Mutating a minibinder against a glutaredoxin domain

An arginine on a loop of the target, a glutaredoxin domain-containing protein, offers a binder both a charged tip to pair with and a long stem to lie against. Nearby are a helix bearing methionine and isoleucine, and loops rich in polar residues.

Target sequence: MKVEIYGKENCPHCKNAVQLCEMRGLEYYYYDVSDQETGMELITELTNRIGTRPKSVPQIFIDNQHVGGYTQFHCALDAARNM

Starting minibinder, 92 residues: SWEKIKKIYFEFLDEILEAIEKYSSNPELKKLYNKNKKFMKEFFEKNDSEMRNFVIMFAESFVEKVGKLGNPELEKEAKKKFEEFLEKVKSQ

Computed backbone of the complex, before any changes:
């Protein structure tokens, strides 16, 4: 299971998503969309991956599937645990 | 409108530059300001009002970086200017 988090520094929901990955022992990658060197490219990639302009961070993927934000991510992991 | 948000944003950046010059001689702060200005010019050129929340997010991130590279007086002033910016954008 591979998790990808598009977020920024000092973002409570982004931090919660990372903490949840660490608590569950999940492999995750964090992309900082506010980075002034790479942020524009990351936003372009994120827009292409979700098919619309993102309205907020975090935006989270599990195994290349867009799950949404933190609430949706938490719900998706809870559903998987019950299996 | 997007043009109003853009004007409000760059006025906010002008105020941050003034604060940087008043409270610090750290040349890295001017470099940070210049990189941010270039990034935001491109962002406003390539996007529209659907991305207004990202303008707020970038402004907040920029102020946090200014505070970390600066000092307590600059951090306090930069946060004050961000709150003023936020009020103006919310009224749009």
């Amino acid at each position: 299971m591979k998790v990808e988090i598009y977020g920024k520094e000092n973002c409570p929901h982004c931090k919660n998503a990372v903490q949840l990955c660490e608590m569950r022992g999940l492999e995750y990658y964090y992309y900082d969309v506010s980075d002034q060197e790479t942020g524009m490219e990351l936003i372009t990639e994120l827009t292409n991956r979700i098919g619309t302009r993102p309205k907020s961070v975090p935006q989270i993927f599990i195994d290349n599937q867009h799950v949404g934000g933190y609430t949706q991510f938490h719900c998706a992991l809870d559903a998987a645990r019950n299996m | 409108s997007w043009e109003k948000i853009k004007k409000i944003y760059f006025e906010f950046l002008d105020e941050i530059l003034e604060a940087i010059e008043k409270y610090s001689s750290n040349p890295e702060l001017k470099k940070l300001y210049n990189k941010n200005k270039k990034f935001m010019k491109e962002f406003f050129e390539k996007n529209d009002s659907e991305m207004r929340n990202f303008v707020i997010m970038f402004a907040e991130s920029f102020v946090e970086k200014v505070g970390k590279l600066g000092n307590p007086e600059l951090e306090k002033e930069a946060k004050k200017k961000f709150e003023e910016f936020l009020e103006k954008v919310k009224s749009q």

That arginine, target R53, meets the binder loop carrying D48, E50 and M51. Binder helix 2 lies along target Q36, E37 and M40, while helix 3 runs from target P54 and I43 past S34 to K8, E9 and N10. All structures and outcomes here are computed, not measured. Each mutant is made from the incumbent, the best design so far, and compared with it.

1. The combination L32->K, E50->L and E64->D underperforms badly in silico. In the starting design, loop residue E50 forms salt bridges with target R53 and K55, E64 on helix 3 hydrogen-bonds to target N10, and L32 on helix 2 grazes target Q36. The mutant cannot be placed reliably on the target, and no single mutation can be blamed.

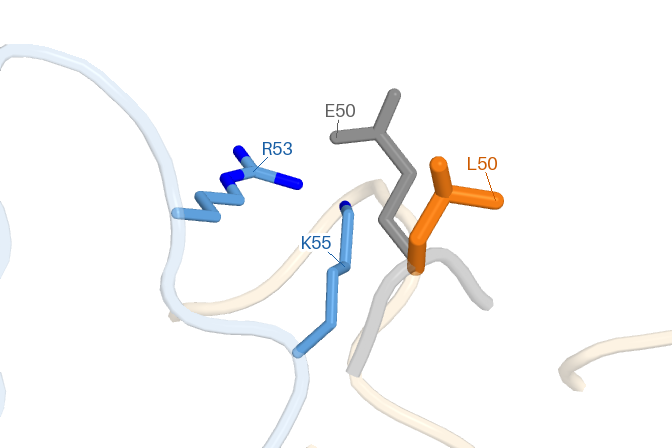
E50->L is overlaid on the earlier pose near target R53 and K55, with the old side chain gray, the new one orange and target residues blue. Only one of the repeated predictions is pictured each time, with dashes for its possible hydrogen bonds; the text goes by what most predictions agree on, which may be fewer bonds.

2. F58->V brings a large predicted loss. The helix 3 phenylalanine rests against target S34 and I43, whereas the mutant has no dependable binding geometry. Valine is still hydrophobic, but probably too short to fill the same space.

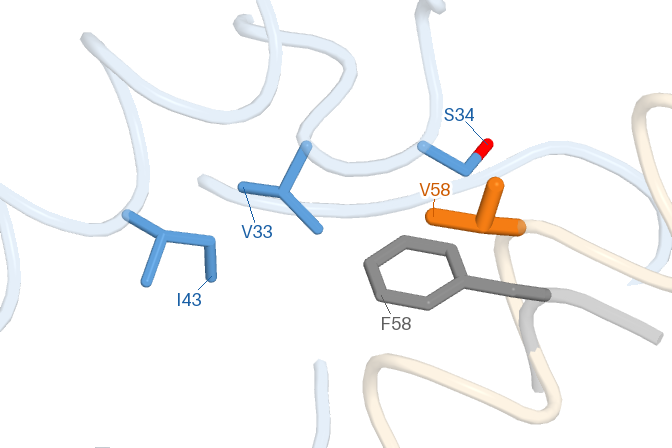
F58->V is shown with target V33, S34 and I43.

3. With E50->M, predicted affinity decreases sharply. Methionine cannot make glutamate's salt bridges to target R53 and K55, and the complex becomes uncertain. The starting loop appears to need an acid facing this basic patch.

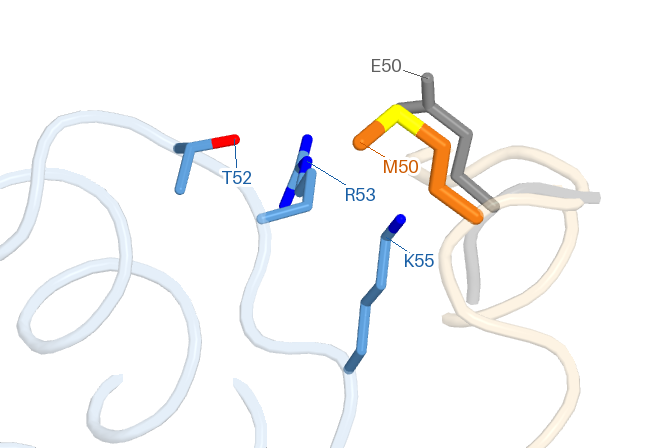
E50->M appears beside target T52, R53 and K55.

4. D48->Q is strongly disfavored by the calculation. A loop aspartate that pairs with target R53 becomes a longer, neutral amide, and no clear binding mode emerges. Either charge or length could be responsible.

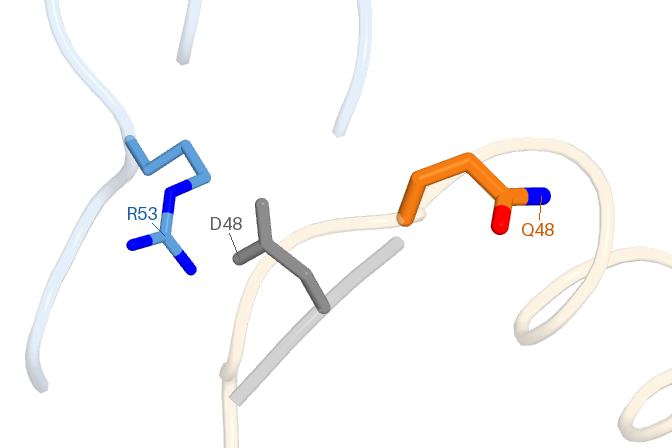
D48->Q is drawn with target R53.

5. D48->E underperforms in silico, though less severely. Glutamate retains the charge that pairs with target R53, yet the binder's placement is again unreliable. Together, the two substitutions suggest that charge helps here and that aspartate's shorter reach matters too.

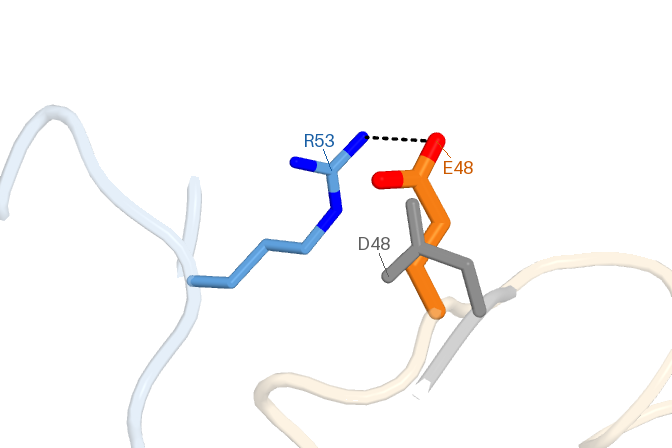
D48->E is shown next to target R53.

6. Combining D48->E, E50->Y and F54->D gives a large predicted loss. Besides altering the acids facing target R53, it puts a charge on helix 3 where F54 covers target I43 and P54 through V57. Burying aspartate is probably costly, but there is no trustworthy complex to inspect and the effects cannot be separated.

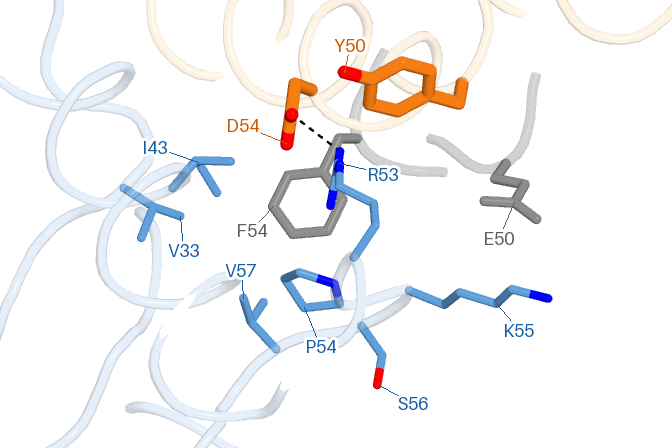
F54->D and E50->Y appear with target V33, I43 and R53 through V57.

7. N47->F strongly outperforms the incumbent in silico. The loop asparagine has no stable partner, whereas phenylalanine lies against target I43 and R53, plausibly extending the hydrophobic interface. Binder E50 trades its salt bridge to R53 for packing, so that pairing seems dispensable in this setting, and binder N36 adds a backbone hydrogen bond to target Q36. F47 is carried forward.

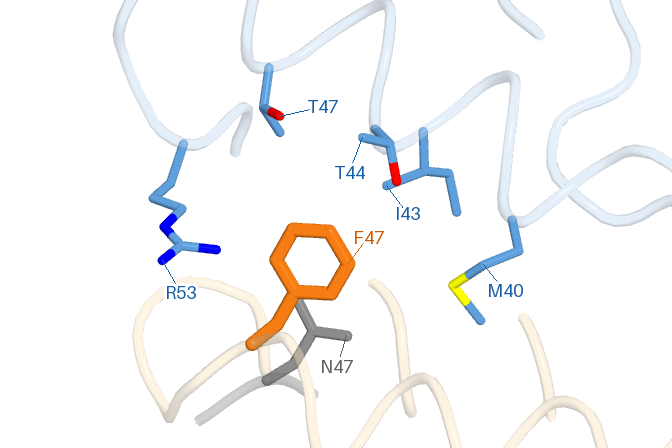
N47->F is shown among target M40, I43, T44, T47 and R53.

8. Predicted affinity decreases steeply with K35->H. The helix 2 lysine leans on target Q36 and forms a salt bridge with E37; histidine only brushes Q36. Hydrogen bonds from binder N36 to target Q36 and binder K65 to target S34 also disappear. The cause may be a general loosening when the long, flexible side chain goes, more than charge alone.

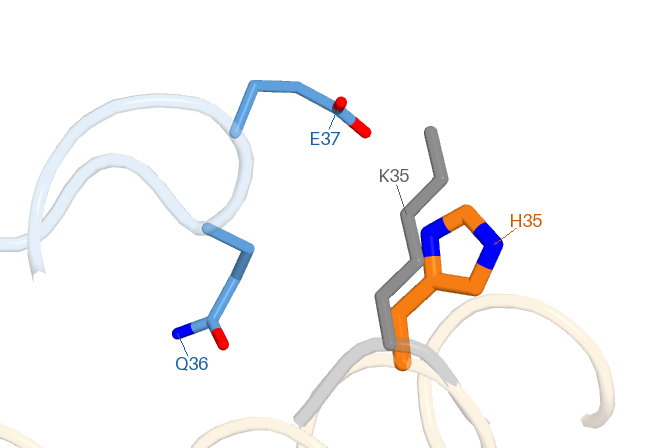
K35->H is drawn beside target Q36 and E37.

9. The calculation strongly disfavors F39->Y. On helix 2, phenylalanine contacts target Q36, G39 and M40. Tyrosine exchanges G39 for S34 and hydrogen-bonds to the target V33 backbone, but binder K35 loses its salt bridge and binder N36 its hydrogen bonds to target Q36. Accommodating the hydroxyl seems to disturb the neighboring contacts.

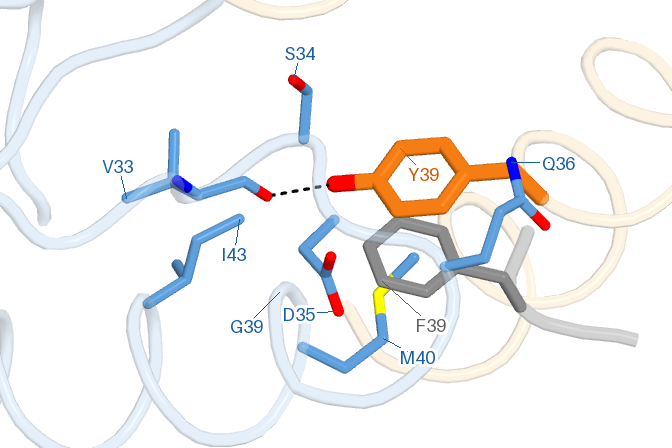
F39->Y appears with target V33 through Q36, G39, M40 and I43.

10. A large predicted loss follows F43->W, E50->D and K65->S. In the incumbent, F43 on helix 2 touches target M40 and I43, E50 engages target R53 and K55, and K65 on helix 3 bonds to the target S34 backbone. The mutant's position is unresolved, so added bulk and shortened reach both remain possible causes.

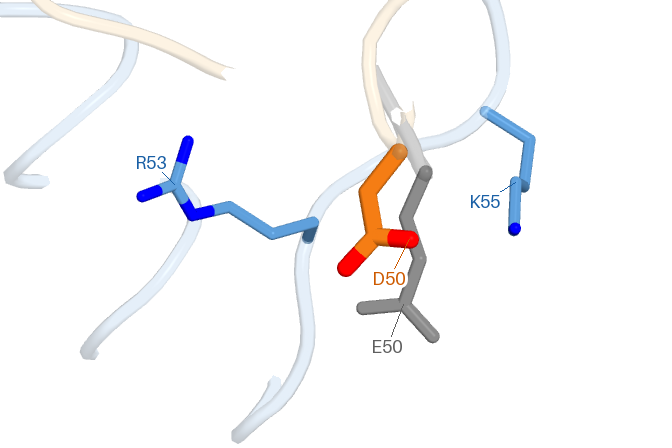
E50->D is shown with target R53 and K55.

11. The mutant carrying E42->M, M51->Y and F62->S underperforms by a wide margin in silico. Position 42 still touches target M40, and position 62 still has no steady partner. In the loop, Y51 keeps target R53, exchanges P54 for I43 and hydrogen-bonds to T47, while binder F43 loses target I43 and binder F47 loses target R53. These mixed changes do not readily explain the result.

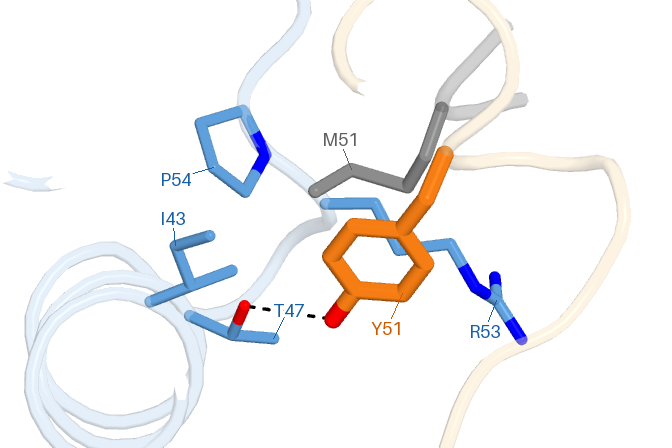
M51->Y is drawn among target I43, T47, R53 and P54.

12. Together, K35->R, F47->N and M51->A are heavily disfavored by the calculation. The loop gives up side chains that cover target I43, R53 and P54, and the lysine paired with target E37 is replaced. No convincing complex results. Reversing the favorable mutation at 47 probably contributes, although its share is unknown.

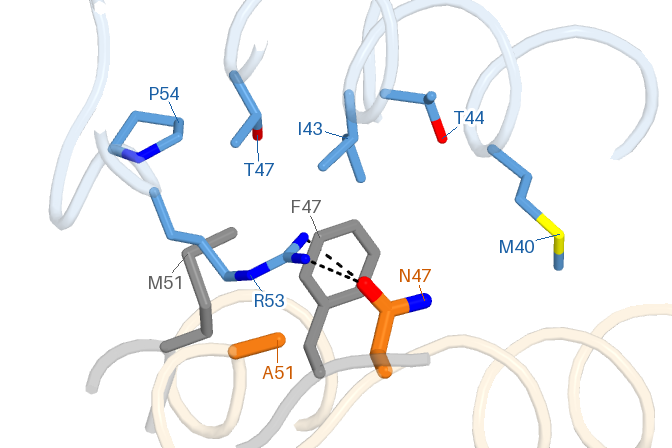
F47->N and M51->A appear with target M40, I43, T44, T47, R53 and P54.

13. With L32->Y, N36->S and M51->W, predicted affinity increases. Tryptophan keeps methionine's contacts with target R53 and P54 and adds I43 and T47, while binder F47 shifts from target I43 and R53 to M40. On helix 2, S36 retains a hydrogen bond to target Q36, which Y32, like leucine, only skims. The broad indole is a plausible source of the gain, but is not tested alone. All three mutations are carried forward.

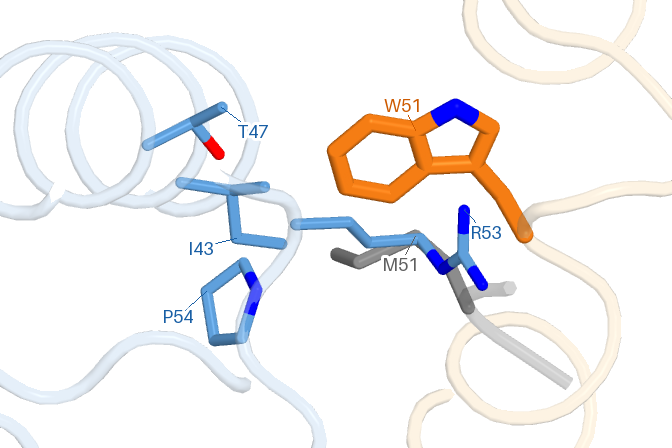
M51->W is drawn among target I43, T47, R53 and P54.

14. K35->M, F54->L and E64->V leave predicted affinity about unchanged, and the incumbent stays. M35 gives up the salt bridge but lies along target Q36 and E37. L54 keeps target I43 without P54, and V64 touches target E9 instead of bonding to N10, which binder E60 now does. The original contacts therefore look replaceable, at least in this combination.

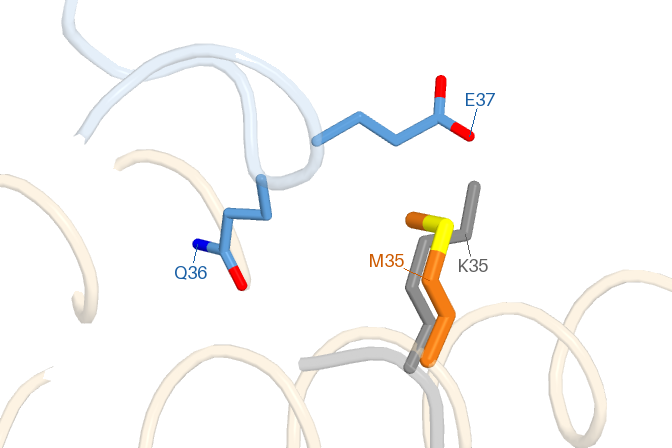
K35->M is shown beside target Q36 and E37.

15. F58->N produces a large predicted loss. The incumbent's phenylalanine contacts target S34 and I43 and makes a backbone hydrogen bond to Q36; with asparagine, the binder finds no reliable seat. As with valine, a smaller side chain seems unable to stand in for the ring.

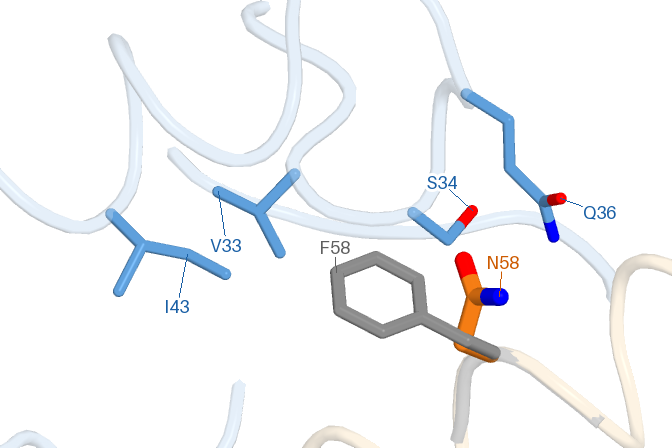
F58->N is overlaid on the earlier pose near target V33, S34, Q36 and I43.

16. S61->N is disfavored by the calculation. The helix 3 serine hydrogen-bonds to the target S34 backbone. Asparagine still bonds to S34, but binder F39 loses target G39 and binder K68 loses its salt bridge to target E9. The larger residue may nudge the helices out of position.

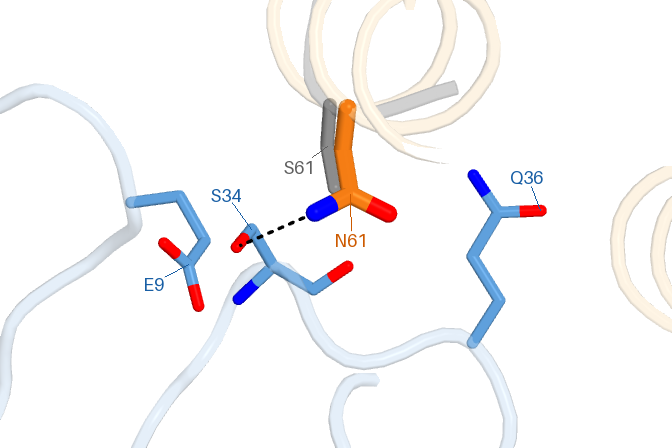
S61->N appears with target E9, S34 and Q36.

17. N53->M performs about as well as the incumbent in silico and is not retained. Although binder N53 bonds to the target K55 backbone in the starting design, neither residue at this helix 3 position now holds a steady contact, which probably explains the tolerance.

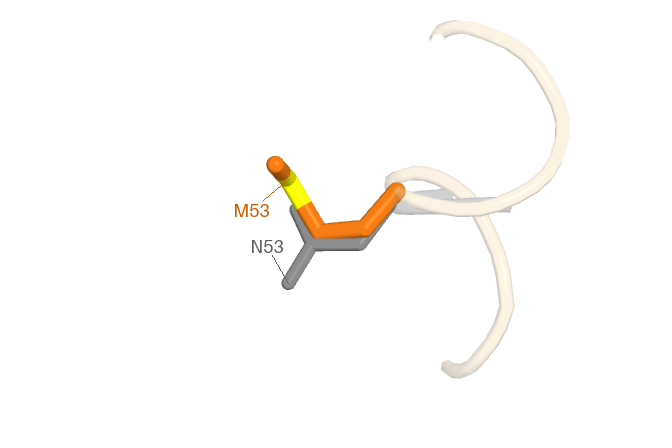
N53->M is shown with no target residue close enough to draw.

18. Predicted affinity decreases with S61->Y. Tyrosine spreads over target E9, S34, D35 and Q36 and hydrogen-bonds to D35, but serine's bond to the target backbone goes, and binder F39 again loses target G39. Both replacements suggest that a small residue fits best here, even when a larger one touches more.

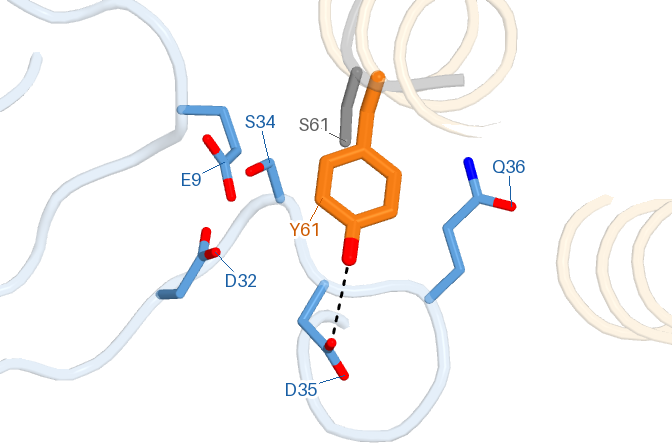
S61->Y is drawn with target E9, D32, S34, D35 and Q36.

19. The set F58->W, E60->R and F62->A greatly underperforms in silico. On helix 3, W58 keeps phenylalanine's contacts and adds target G39 and a bond to the V33 backbone, while position 62 stays marginal. R60 loses glutamate's salt bridge to target K8. Charge repulsion is a reasonable suspect, but crowding at 58 or poorer internal packing at 62 could also contribute.

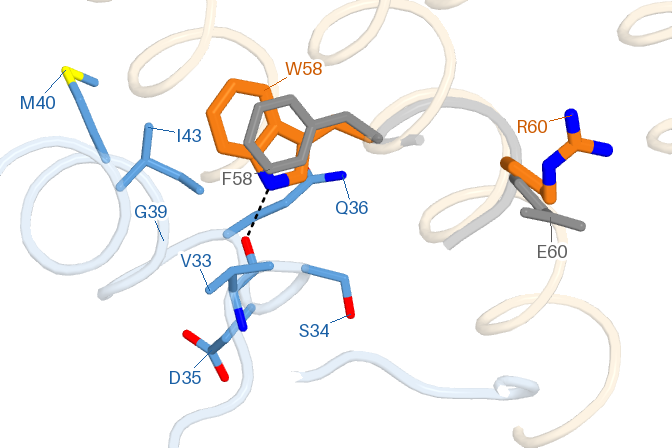
F58->W and E60->R appear with target V33 through Q36, G39, M40 and I43.

The best design overall is mutant 13, which carries L32->Y, N36->S, N47->F and M51->W. It represents a large predicted gain over the start, and its interface is modelled with confidence.

Final sequence: SWEKIKKIYFEFLDEILEAIEKYSSNPELKKYYNKSKKFMKEFFEKFDSEWRNFVIMFAESFVEKVGKLGNPELEKEAKKKFEEFLEKVKSQ

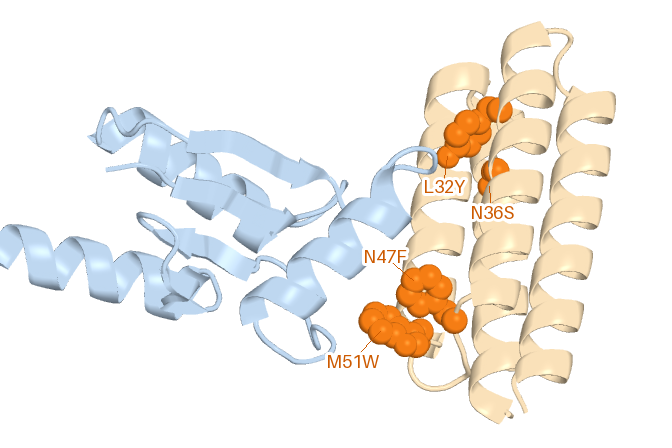
The final complex shows the target in pale blue and the binder in pale orange, with side chains that differ from the start as orange spheres.

Against this target, the predictions favor a hydrophobic, largely aromatic cover over target M40, I43, T47 and P54. Binder F39, F43, F47, W51, F54 and F58 supply it, with M57 alongside on target V33. The clearest evidence is for phenylalanine at 39, 47 and 58. Tryptophan at 51 is favored, and leucine at 54 tolerated, only as parts of combinations.

Around this center, the favored design places binder acids D48 and E50 near target R53, E60 against target K8, and K68 against target E9. It has a long, flexible side chain at 35, a hydrogen-bonding residue at 36 for target Q36, and a small serine at 61 for the target S34 backbone. The predictions argue against neutralizing the loop acids, lengthening D48, shrinking F58, enlarging S61, placing histidine at 35 or adding a hydroxyl to F39.